# Substitutions in a minibinder against a PD-(D/E)XK endonuclease-like protein

The surface covered by this binder had two chemical characters: a long loop rich in acidic residues and, beside it, a hydrophobic patch formed by helices. It belonged to a PD-(D/E)XK endonuclease-like domain-containing protein, and the sequence used may represent just one domain. All structures and binding effects described here were computed, and only experiments could confirm them.

Target sequence: MAAYLVTHSLLSSWLHLIRENPYEDLTTEGDPLAEFVLVLRREPTPRTEAMQNGIDFENLVTCIVNGHDDPNNPWSWAAGQIAAIINGGQLQFKARRKIQVRGMDVVLYGRLDALKAGTIYDIKFSKGYERGKFYSSTQHPTYMLLIPEAQTFSYLVSNGMDVWTECYRRDETPDICPIIADFFDWLDAFGLMDVFKEHWKAL

Starting 72-residue minibinder: SELERQLAMWEPIFAPLREQLRELQRKRDESGDDPKYIEAFAEVYPVAAFARKQVKDLKEMIMLEAAQEARQ

Backbone model:
Amino acid sequence: MAAYLVTHSLLSSWLHLIRENPYEDLTTEGDPLAEFVLVLRREPTPRTEAMQNGIDFENLVTCIVNGHDDPNNPWSWAAGQIAAIINGGQLQFKARRKIQVRGMDVVLYGRLDALKAGTIYDIKFSKGYERGKFYSSTQHPTYMLLIPEAQTFSYLVSNGMDVWTECYRRDETPDICPIIADFFDWLDAFGLMDVFKEHWKAL
Amino acid sequence: SELERQLAMWEPIFAPLREQLRELQRKRDESGDDPKYIEAFAEVYPVAAFARKQVKDLKEMIMLEAAQEARQ
């Protein structure tokens, strides 16, 4: 029986399409439905400066954990604060779990930035942060299912100068499976289930 | 179809509003965040957002209708 791959980033891309966003950037040229279909077909998308900054910041944190400081980098203090939090943990930990949703075999997959003492950590590089930013995210519900022994998920947020922490306990984290089921219902309704099954087979 | 006709109506309404927002954003960036461009952007944004929503909803309804017809 075939199994299908589902990730937080796929679910997040779908929710970005269907949820209303009163602060949407309307200046970019784009067709959100067409853009989501490209994600479903696993077509490459261009890397933005914001994406590159996030990668660079995470790499800096990893370098500091490995003992290779970069004191000339303006982000080094903030990255050092995060490195101190995750030091001694399992870094870049890959997790997968086979589940059944809506009669389909699903391989849920994710890469954790760090796992330490029952807490999952995810590093976010962002110019702006307000408390509760990740309340409706699919990330902590997905990762809590992937790591059943974890009790807390912590978003470690930085703009390169400051560090904020946003934590979610297991008992306040919703189940991801209903969201996956809604995603599959949506794919069926829009005639996209075959596209998903073609491109998202789990091996 | 009626949905495609409505889409053809809304796309040319939205396109110039998006260009107006782009120009205001450019002027804001060039001026070092002069408040008059921030305020002008905020005045146009709700009208542009309404037109954008019409375009998005119509494209989704067209795709849904096509998927339902394919099931027959």
């Amino acid at each position: 029986m075939a199994a299908y791959l589902v990730t937080h980033s796929l679910l997040s891309s779908w929710l970005h399409l269907i949820r209303e966003n009163p602060y949407e950037d309307l200046t970019t040229e784009g067709d959100p439905l067409a853009e989501f279909v490209l994600v479903l077909r696993r077509e490459p998308t261009p890397r933005t400066e914001a994406m590159q900054n996030g990668i660079d910041f995470e790499n800096l944190v990893t370098c500091i954990v490995n003992g290779h400081d970069d004191p000339n980098n303006p982000w080094s203090w903030a990255a050092g604060q995060i490195a101190a939090i995750i030091n001694g943990g399992q870094l870049q930990f890959k997790a997968r779990r086979k589940i059944q949703v809506r009669g389909m075999d699903v391989v849920l997959y994710g890469r954790l930035d760090a796992l330490k003492a029952g807490t999952i950590y995810d590093i976010k590089f962002s110019k702006g942060y307000e408390r509760g930013k990740f309340y409706s995210s699919t990330q902590h519900p997905t990762y809590m299912l992937l790591i059943p022994e974890a009790q807390t998920f912590s978003y470690l947020v930085s703009n390169g100068m400051d560090v904020w922490t946003e934590c979610y306990r297991r008992d306040e984290t919703p189940d991801i499976c209903p969201i996956i089921a809604d995603f599959f219902d949506w794919l069926d309704a829009f005639g996209l289930m075959d596209v998903f099954k073609e491109h998202w087979k789990a091996l | 179809s009626e949905l495609e006709r409505q889409l053809a109506m809304w796309e040319p309404i939205f396109a110039p509003l998006r260009e107006q927002l782009r120009e205001l954003q450019r002027k804001r960036d060039e001026s070092g965040d002069d408040p008059k461009y921030i305020e002008a952007f905020a005045e146009v944004y709700p009208v542009a957002a309404f037109a954008r929503k019409q375009v998005k909803d119509l494209k989704e309804m067209i795709m849904l209708e096509a998927a339902q017809e394919a099931r027959q």

In the starting model, binder helix 1 lay against L26 and T27 of the target loop. Helix 2 paired its R52, K53 and K59 with target E24, E20 and D31, respectively, and continued across the hydrophobic patch of target L17, L33, F190 and L192. Each trial was built on and compared with the reference, meaning the best design up to that point.

## Trial 1: Y45R, I62L, M63L, L64K

The variant carrying Y45R, I62L, M63L and L64K was predicted to bind about as strongly as the starting design, which remained the reference. Like the tyrosine, R45 hydrogen-bonded to the backbone of target P22 and E24 and rested on L26. L63 still met target L33, F190 and L192, and K64 still met A189 and F190, plausibly through its hydrocarbon stem. Binder position 62 had no consistent contact in either form.

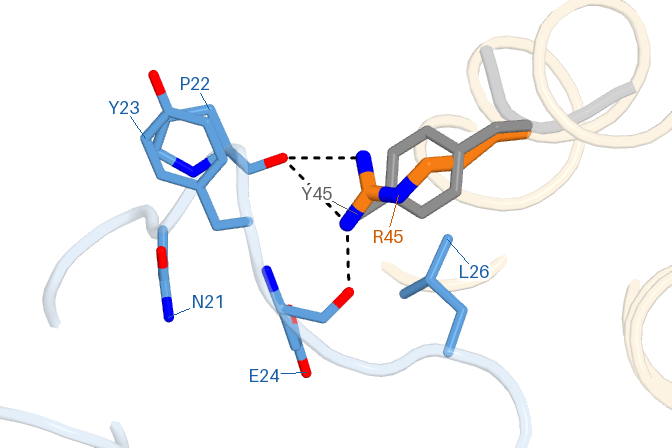
Y45R near target P22, E24 and L26, with the old side chain gray, the new one orange and target residues blue. The close-ups each come from a single predicted structure, whose polar contacts are dashed; only those that persist from model to model count as bonds in the text.

## Trial 2: R22H, F41T, R52H, K53Y

With R22H, F41T, R52H and K53Y, predicted affinity went down, and the variant was dropped. Binder R22 and F41 had touched target T27, while R52 and K53 had formed salt bridges with target E24 and E20. The variant could not be placed reliably. Losing positive charge opposite an acidic loop was a plausible cause, but no single substitution could be blamed.

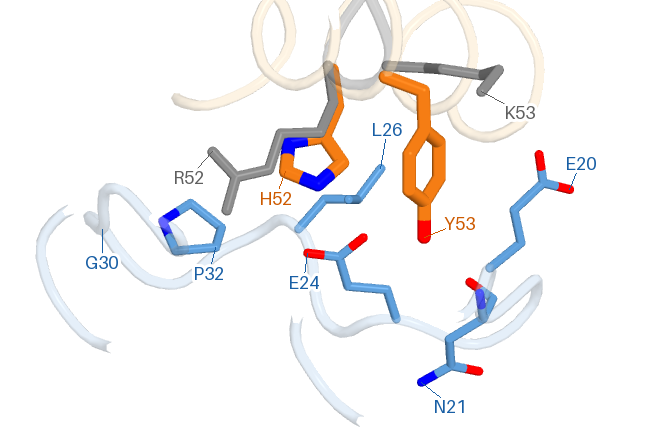
R52H and K53Y near target E20, E24, L26 and P32, with the variant laid onto the reference pose.

## Trial 3: R22K, Y37F, K53G, L64K

Together, R22K, Y37F, K53G and L64K seemed to hurt predicted binding and were discarded. No dependable arrangement of the complex emerged. Glycine could not replace the salt bridge from binder K53 to target E20, and it tends to destabilize helices. However, the contacts of R22 with target T27 and of L64 with target A189 and F190 were also at stake. Binder Y37 had made no steady contact.

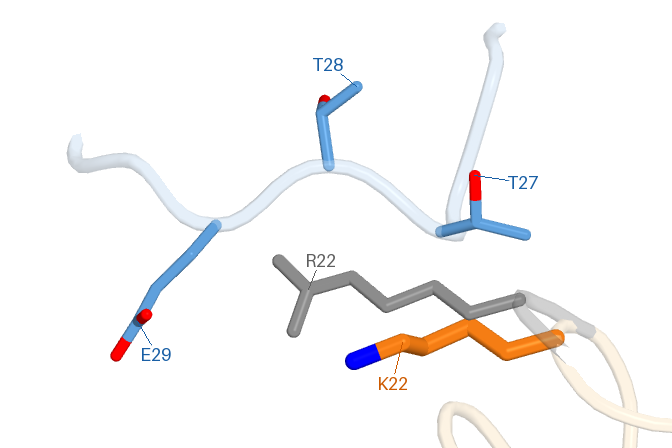
R22K beside target T27, T28 and E29.

## Trial 4: E60L

In the modelled complex, E60L was an affinity-enhancing substitution, and it entered the reference. The glutamate on helix 2 had leaned against target F190, whereas leucine reached both F190 and L17. Nearby, binder K53 added packing against target E20, and binder K56 gained contact with target P32 and a hydrogen bond to the R19 backbone. Burying a carboxylate costs its favorable interactions with water, so leucine probably suited this oily patch better.

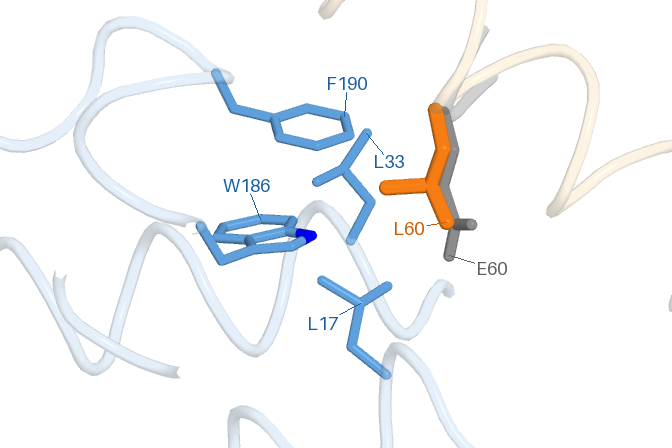
E60L among target L17, L33, W186 and F190.

## Trial 5: L60V

The L60V variant was predicted to bind far less strongly than the reference, so leucine stayed. L60 had spanned target L17 and F190, but valine gave no trustworthy binding mode. Valine is shorter, branches next to the backbone and is less comfortable in helices, suggesting that hydrophobicity alone was not enough here.

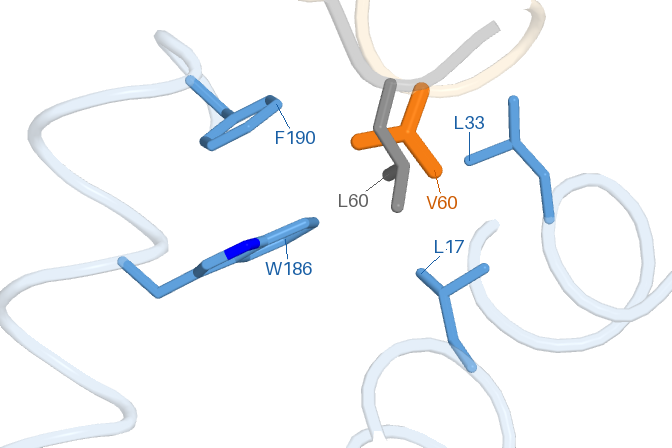
L60V among target L17, L33, W186 and F190.

## Trial 6: Y45R

For Y45R alone, predicted affinity was essentially flat, and the reference stood. Arginine again reproduced the tyrosine's hydrogen bonds to the backbone of target P22 and E24 and its packing against L26. Both side chains offer a hydrogen-bond donor beyond a nonpolar stretch, which may explain the tie. Binder K56 lost its bond to target R19 without evident cost.

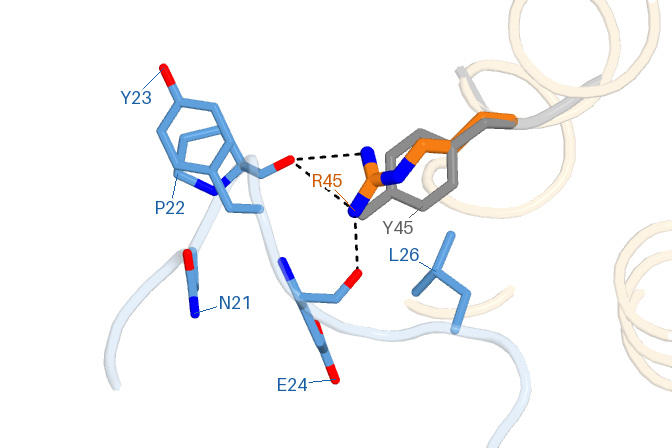
Y45R beside target P22, E24 and L26.

## Trial 7: Y45R, K53R, L60M, L64M

Combining Y45R, K53R, L60M and L64M appeared to harm computed binding, and none was kept. R45 preserved the tyrosine's contacts, and R53 preserved the salt bridge to target E20. M60 touched target L33 and F190 instead of L17 and F190, M64 held F190 but lost A189, and binder K56 lost its bond to target R19. A poorer fit of the flexible methionines was possible, though their effect was not isolated.

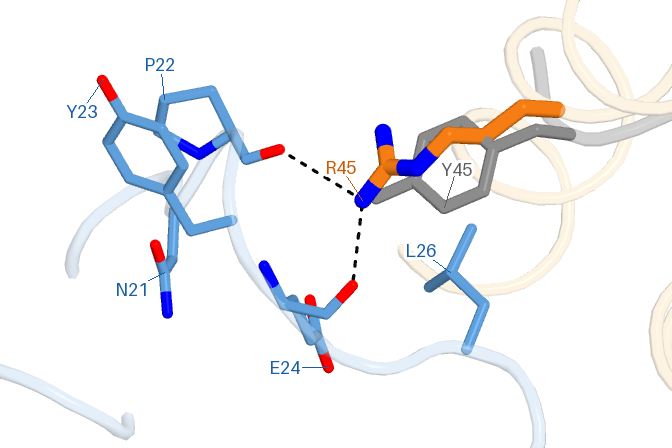
Y45R with target N21, P22, Y23, E24 and L26.

## Trial 8: K56Y

For the bound model, K56Y was a strongly affinity-reducing substitution, and it was rejected. This helix 2 lysine had hydrogen-bonded to the backbone of target L17 and R19 while lying against L17 and P32. With tyrosine, the binder's position became uncertain. A bulky ring may not have fitted where a slender, flexible chain had reached backbone oxygens.

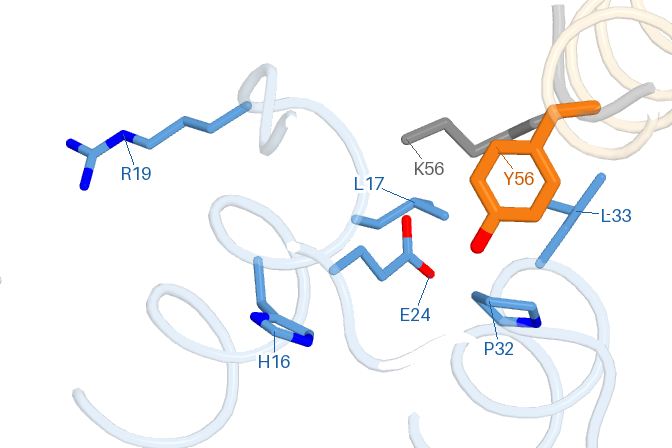
K56Y near target L17, R19 and P32.

## Trial 9: M63Q

The M63Q variant seemed, by prediction, to bind more strongly than the reference, and it took over that role. Methionine had touched target L33, F190 and L192. Glutamine gave up L192 but kept the others and added a hydrogen bond to the F190 backbone. That bond may have outweighed the lost packing, even as binder K56 stopped packing against target L17 and bonding to R19.

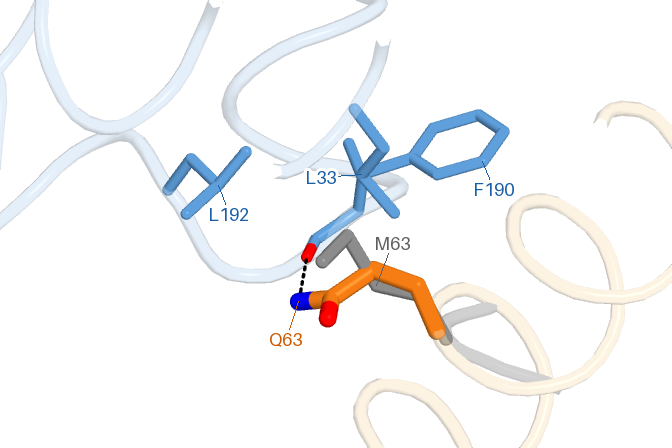
M63Q beside target L33, F190 and L192.

## Trial 10: R22K

With R22K, predicted affinity fell sharply, so arginine was retained. On helix 1, R22 had hydrogen-bonded to the backbone of target T27. Lysine still touched T27 but traded that bond for a salt bridge with target E29. Binder E19 also came close to the like-charged E29, R52 lost contact with target P32, and K56 regained packing against target L17. The lost backbone bond and the repulsion probably cost more than an added salt bridge could repay.

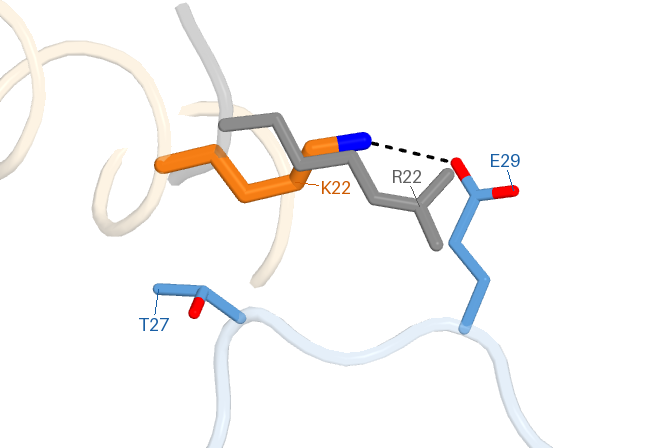
R22K beside target T27 and E29.

## Trial 11: A67M

The A67M substitution seemed to weaken modelled binding and was set aside. Alanine, late in helix 2, had sat against target F190. Methionine instead met target L33, A34 and V37, with the binder in a different pose. The original arrangement probably left room only for a small side chain.

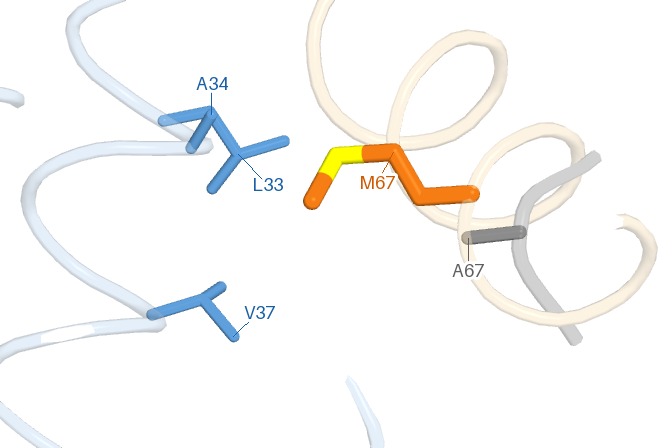
A67M near target L33, A34 and V37, with the old binder laid onto the new pose.

## Trial 12: F14R, P16S, R22Q, Y45K

Taken together in the complex, F14R, P16S, R22Q and Y45K were predicted to enhance affinity, and all joined the reference. F14 had lacked a steady partner, whereas R14 formed a salt bridge with target E29. Position 16 made no lasting contact either way, although removing proline can steady a helix. Q22 kept the packing and backbone hydrogen bond at target T27, suggesting that this bond mattered more than positive charge.

K45 stayed against target L26 but lost the bonds to P22 and E24. Elsewhere, binder R18 gained a bond to the target T27 backbone and packing along T27 and T28, while R52 lost contact with target P32. The gain could not be assigned to any one substitution.

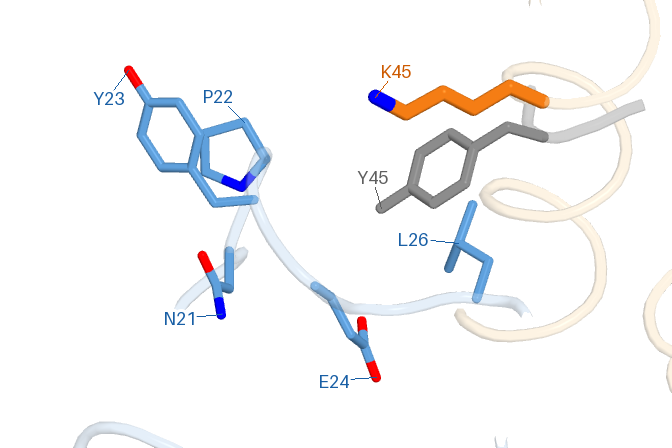
Y45K beside target P22, E24 and L26.

## Trial 13: R18K

The R18K variant was computed to bind about as strongly as the reference and was not adopted. Lysine kept the packing along target T27, T28 and E29 and the salt bridge to E29, losing only the hydrogen bond to the T27 backbone. At this helix 1 position, length and positive charge apparently sufficed.

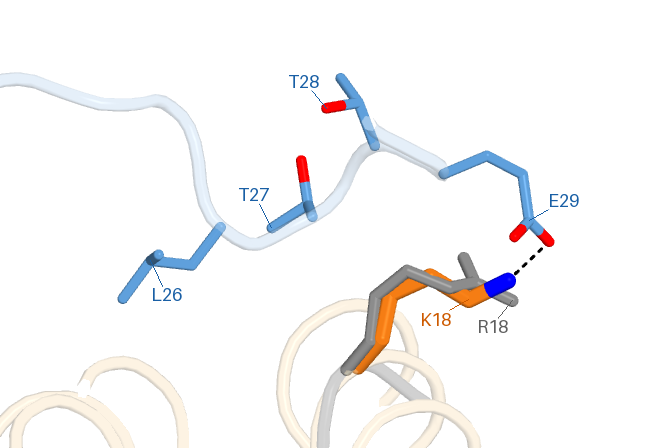
R18K alongside target L26, T27, T28 and E29.

## Trial 14: L21Q

For L21Q, predicted affinity dropped steeply, and the reference was unchanged. The helix 1 leucine had rested against target L26, and the glutamine variant found no convincing placement. A polar amide was probably a poor partner for this hydrophobic residue within the acidic loop.

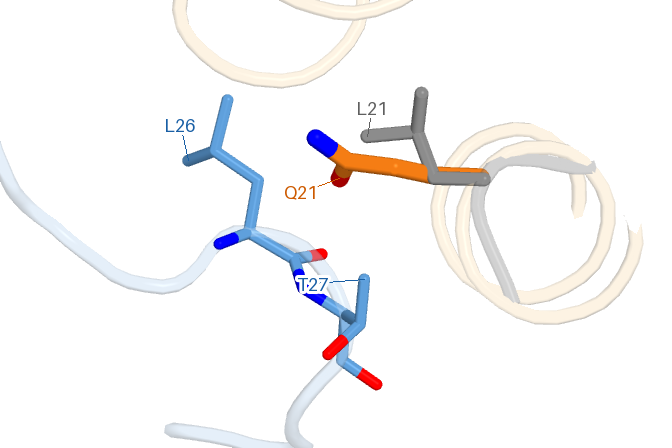
L21Q near target L26 and T27, with the variant laid onto the reference pose.

## Trial 15: L60D

The L60D substitution seemed to hurt predicted binding badly and was rejected. In the reference, L60 touched target L17, L33 and F190, whereas the aspartate variant's contacts could not be established. A short, charged side chain likely both underfilled the patch and resisted burial, consistent with leucine's earlier advantage over glutamate and valine.

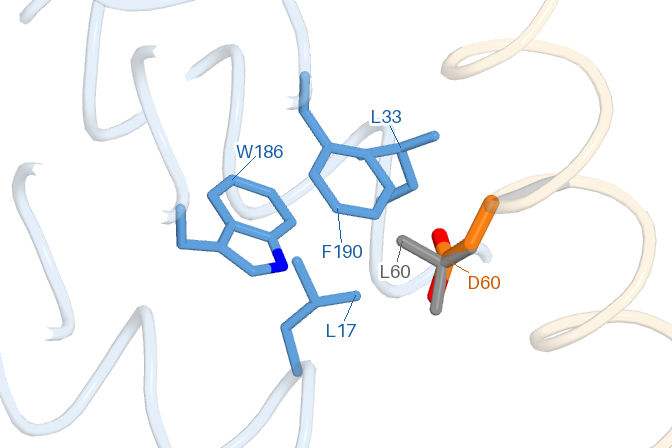
L60D among target L17, L33, W186 and F190, with the variant laid onto the reference pose.

## The resulting design

The best design came from trial 12 and carried F14R, P16S, R22Q, Y45K, E60L and M63Q. Its predicted binding was far better than that of the start, and its interface was modelled with confidence.

Final sequence: SELERQLAMWEPIRASLREQLQELQRKRDESGDDPKYIEAFAEVKPVAAFARKQVKDLKLMIQLEAAQEARQ

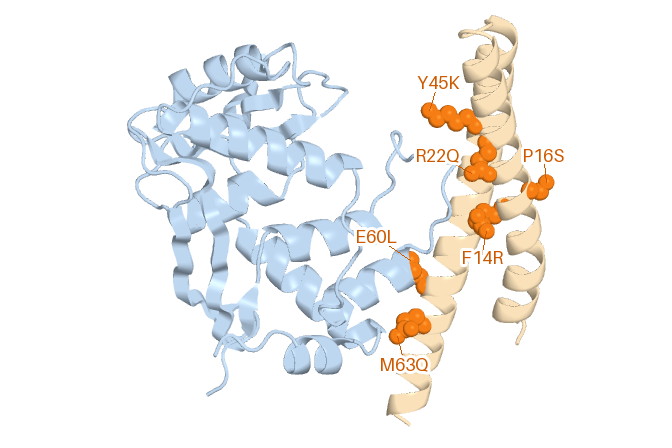
The whole final complex, with the target pale blue, the binder pale orange and side chains that differ from the start as orange spheres.

## What this target wants from a binder

At the hydrophobic patch, the predictions favored leucine at binder position 60, a glutamine at 63 that could reach the target F190 backbone, and a small alanine at 67. Along the loop, they favored leucine at 21 against target L26, arginine or glutamine at 22 bonding to the target T27 backbone, and lysine at 56 reaching the backbone of neighboring target L17.

Positive side chains at binder positions 14, 18, 52, 53 and 59 complemented the loop's acids in the model, although their individual worth was not established. Position 18 accepted arginine or lysine, and position 45 tolerated several long side chains that kept contact with target L26.

The predictions argued against acidic or short residues at 60, glutamine at 21, lysine at 22, an aromatic ring at 56 and extra bulk at 67. Even beside an acidic loop, a new salt bridge did not guarantee better predicted binding.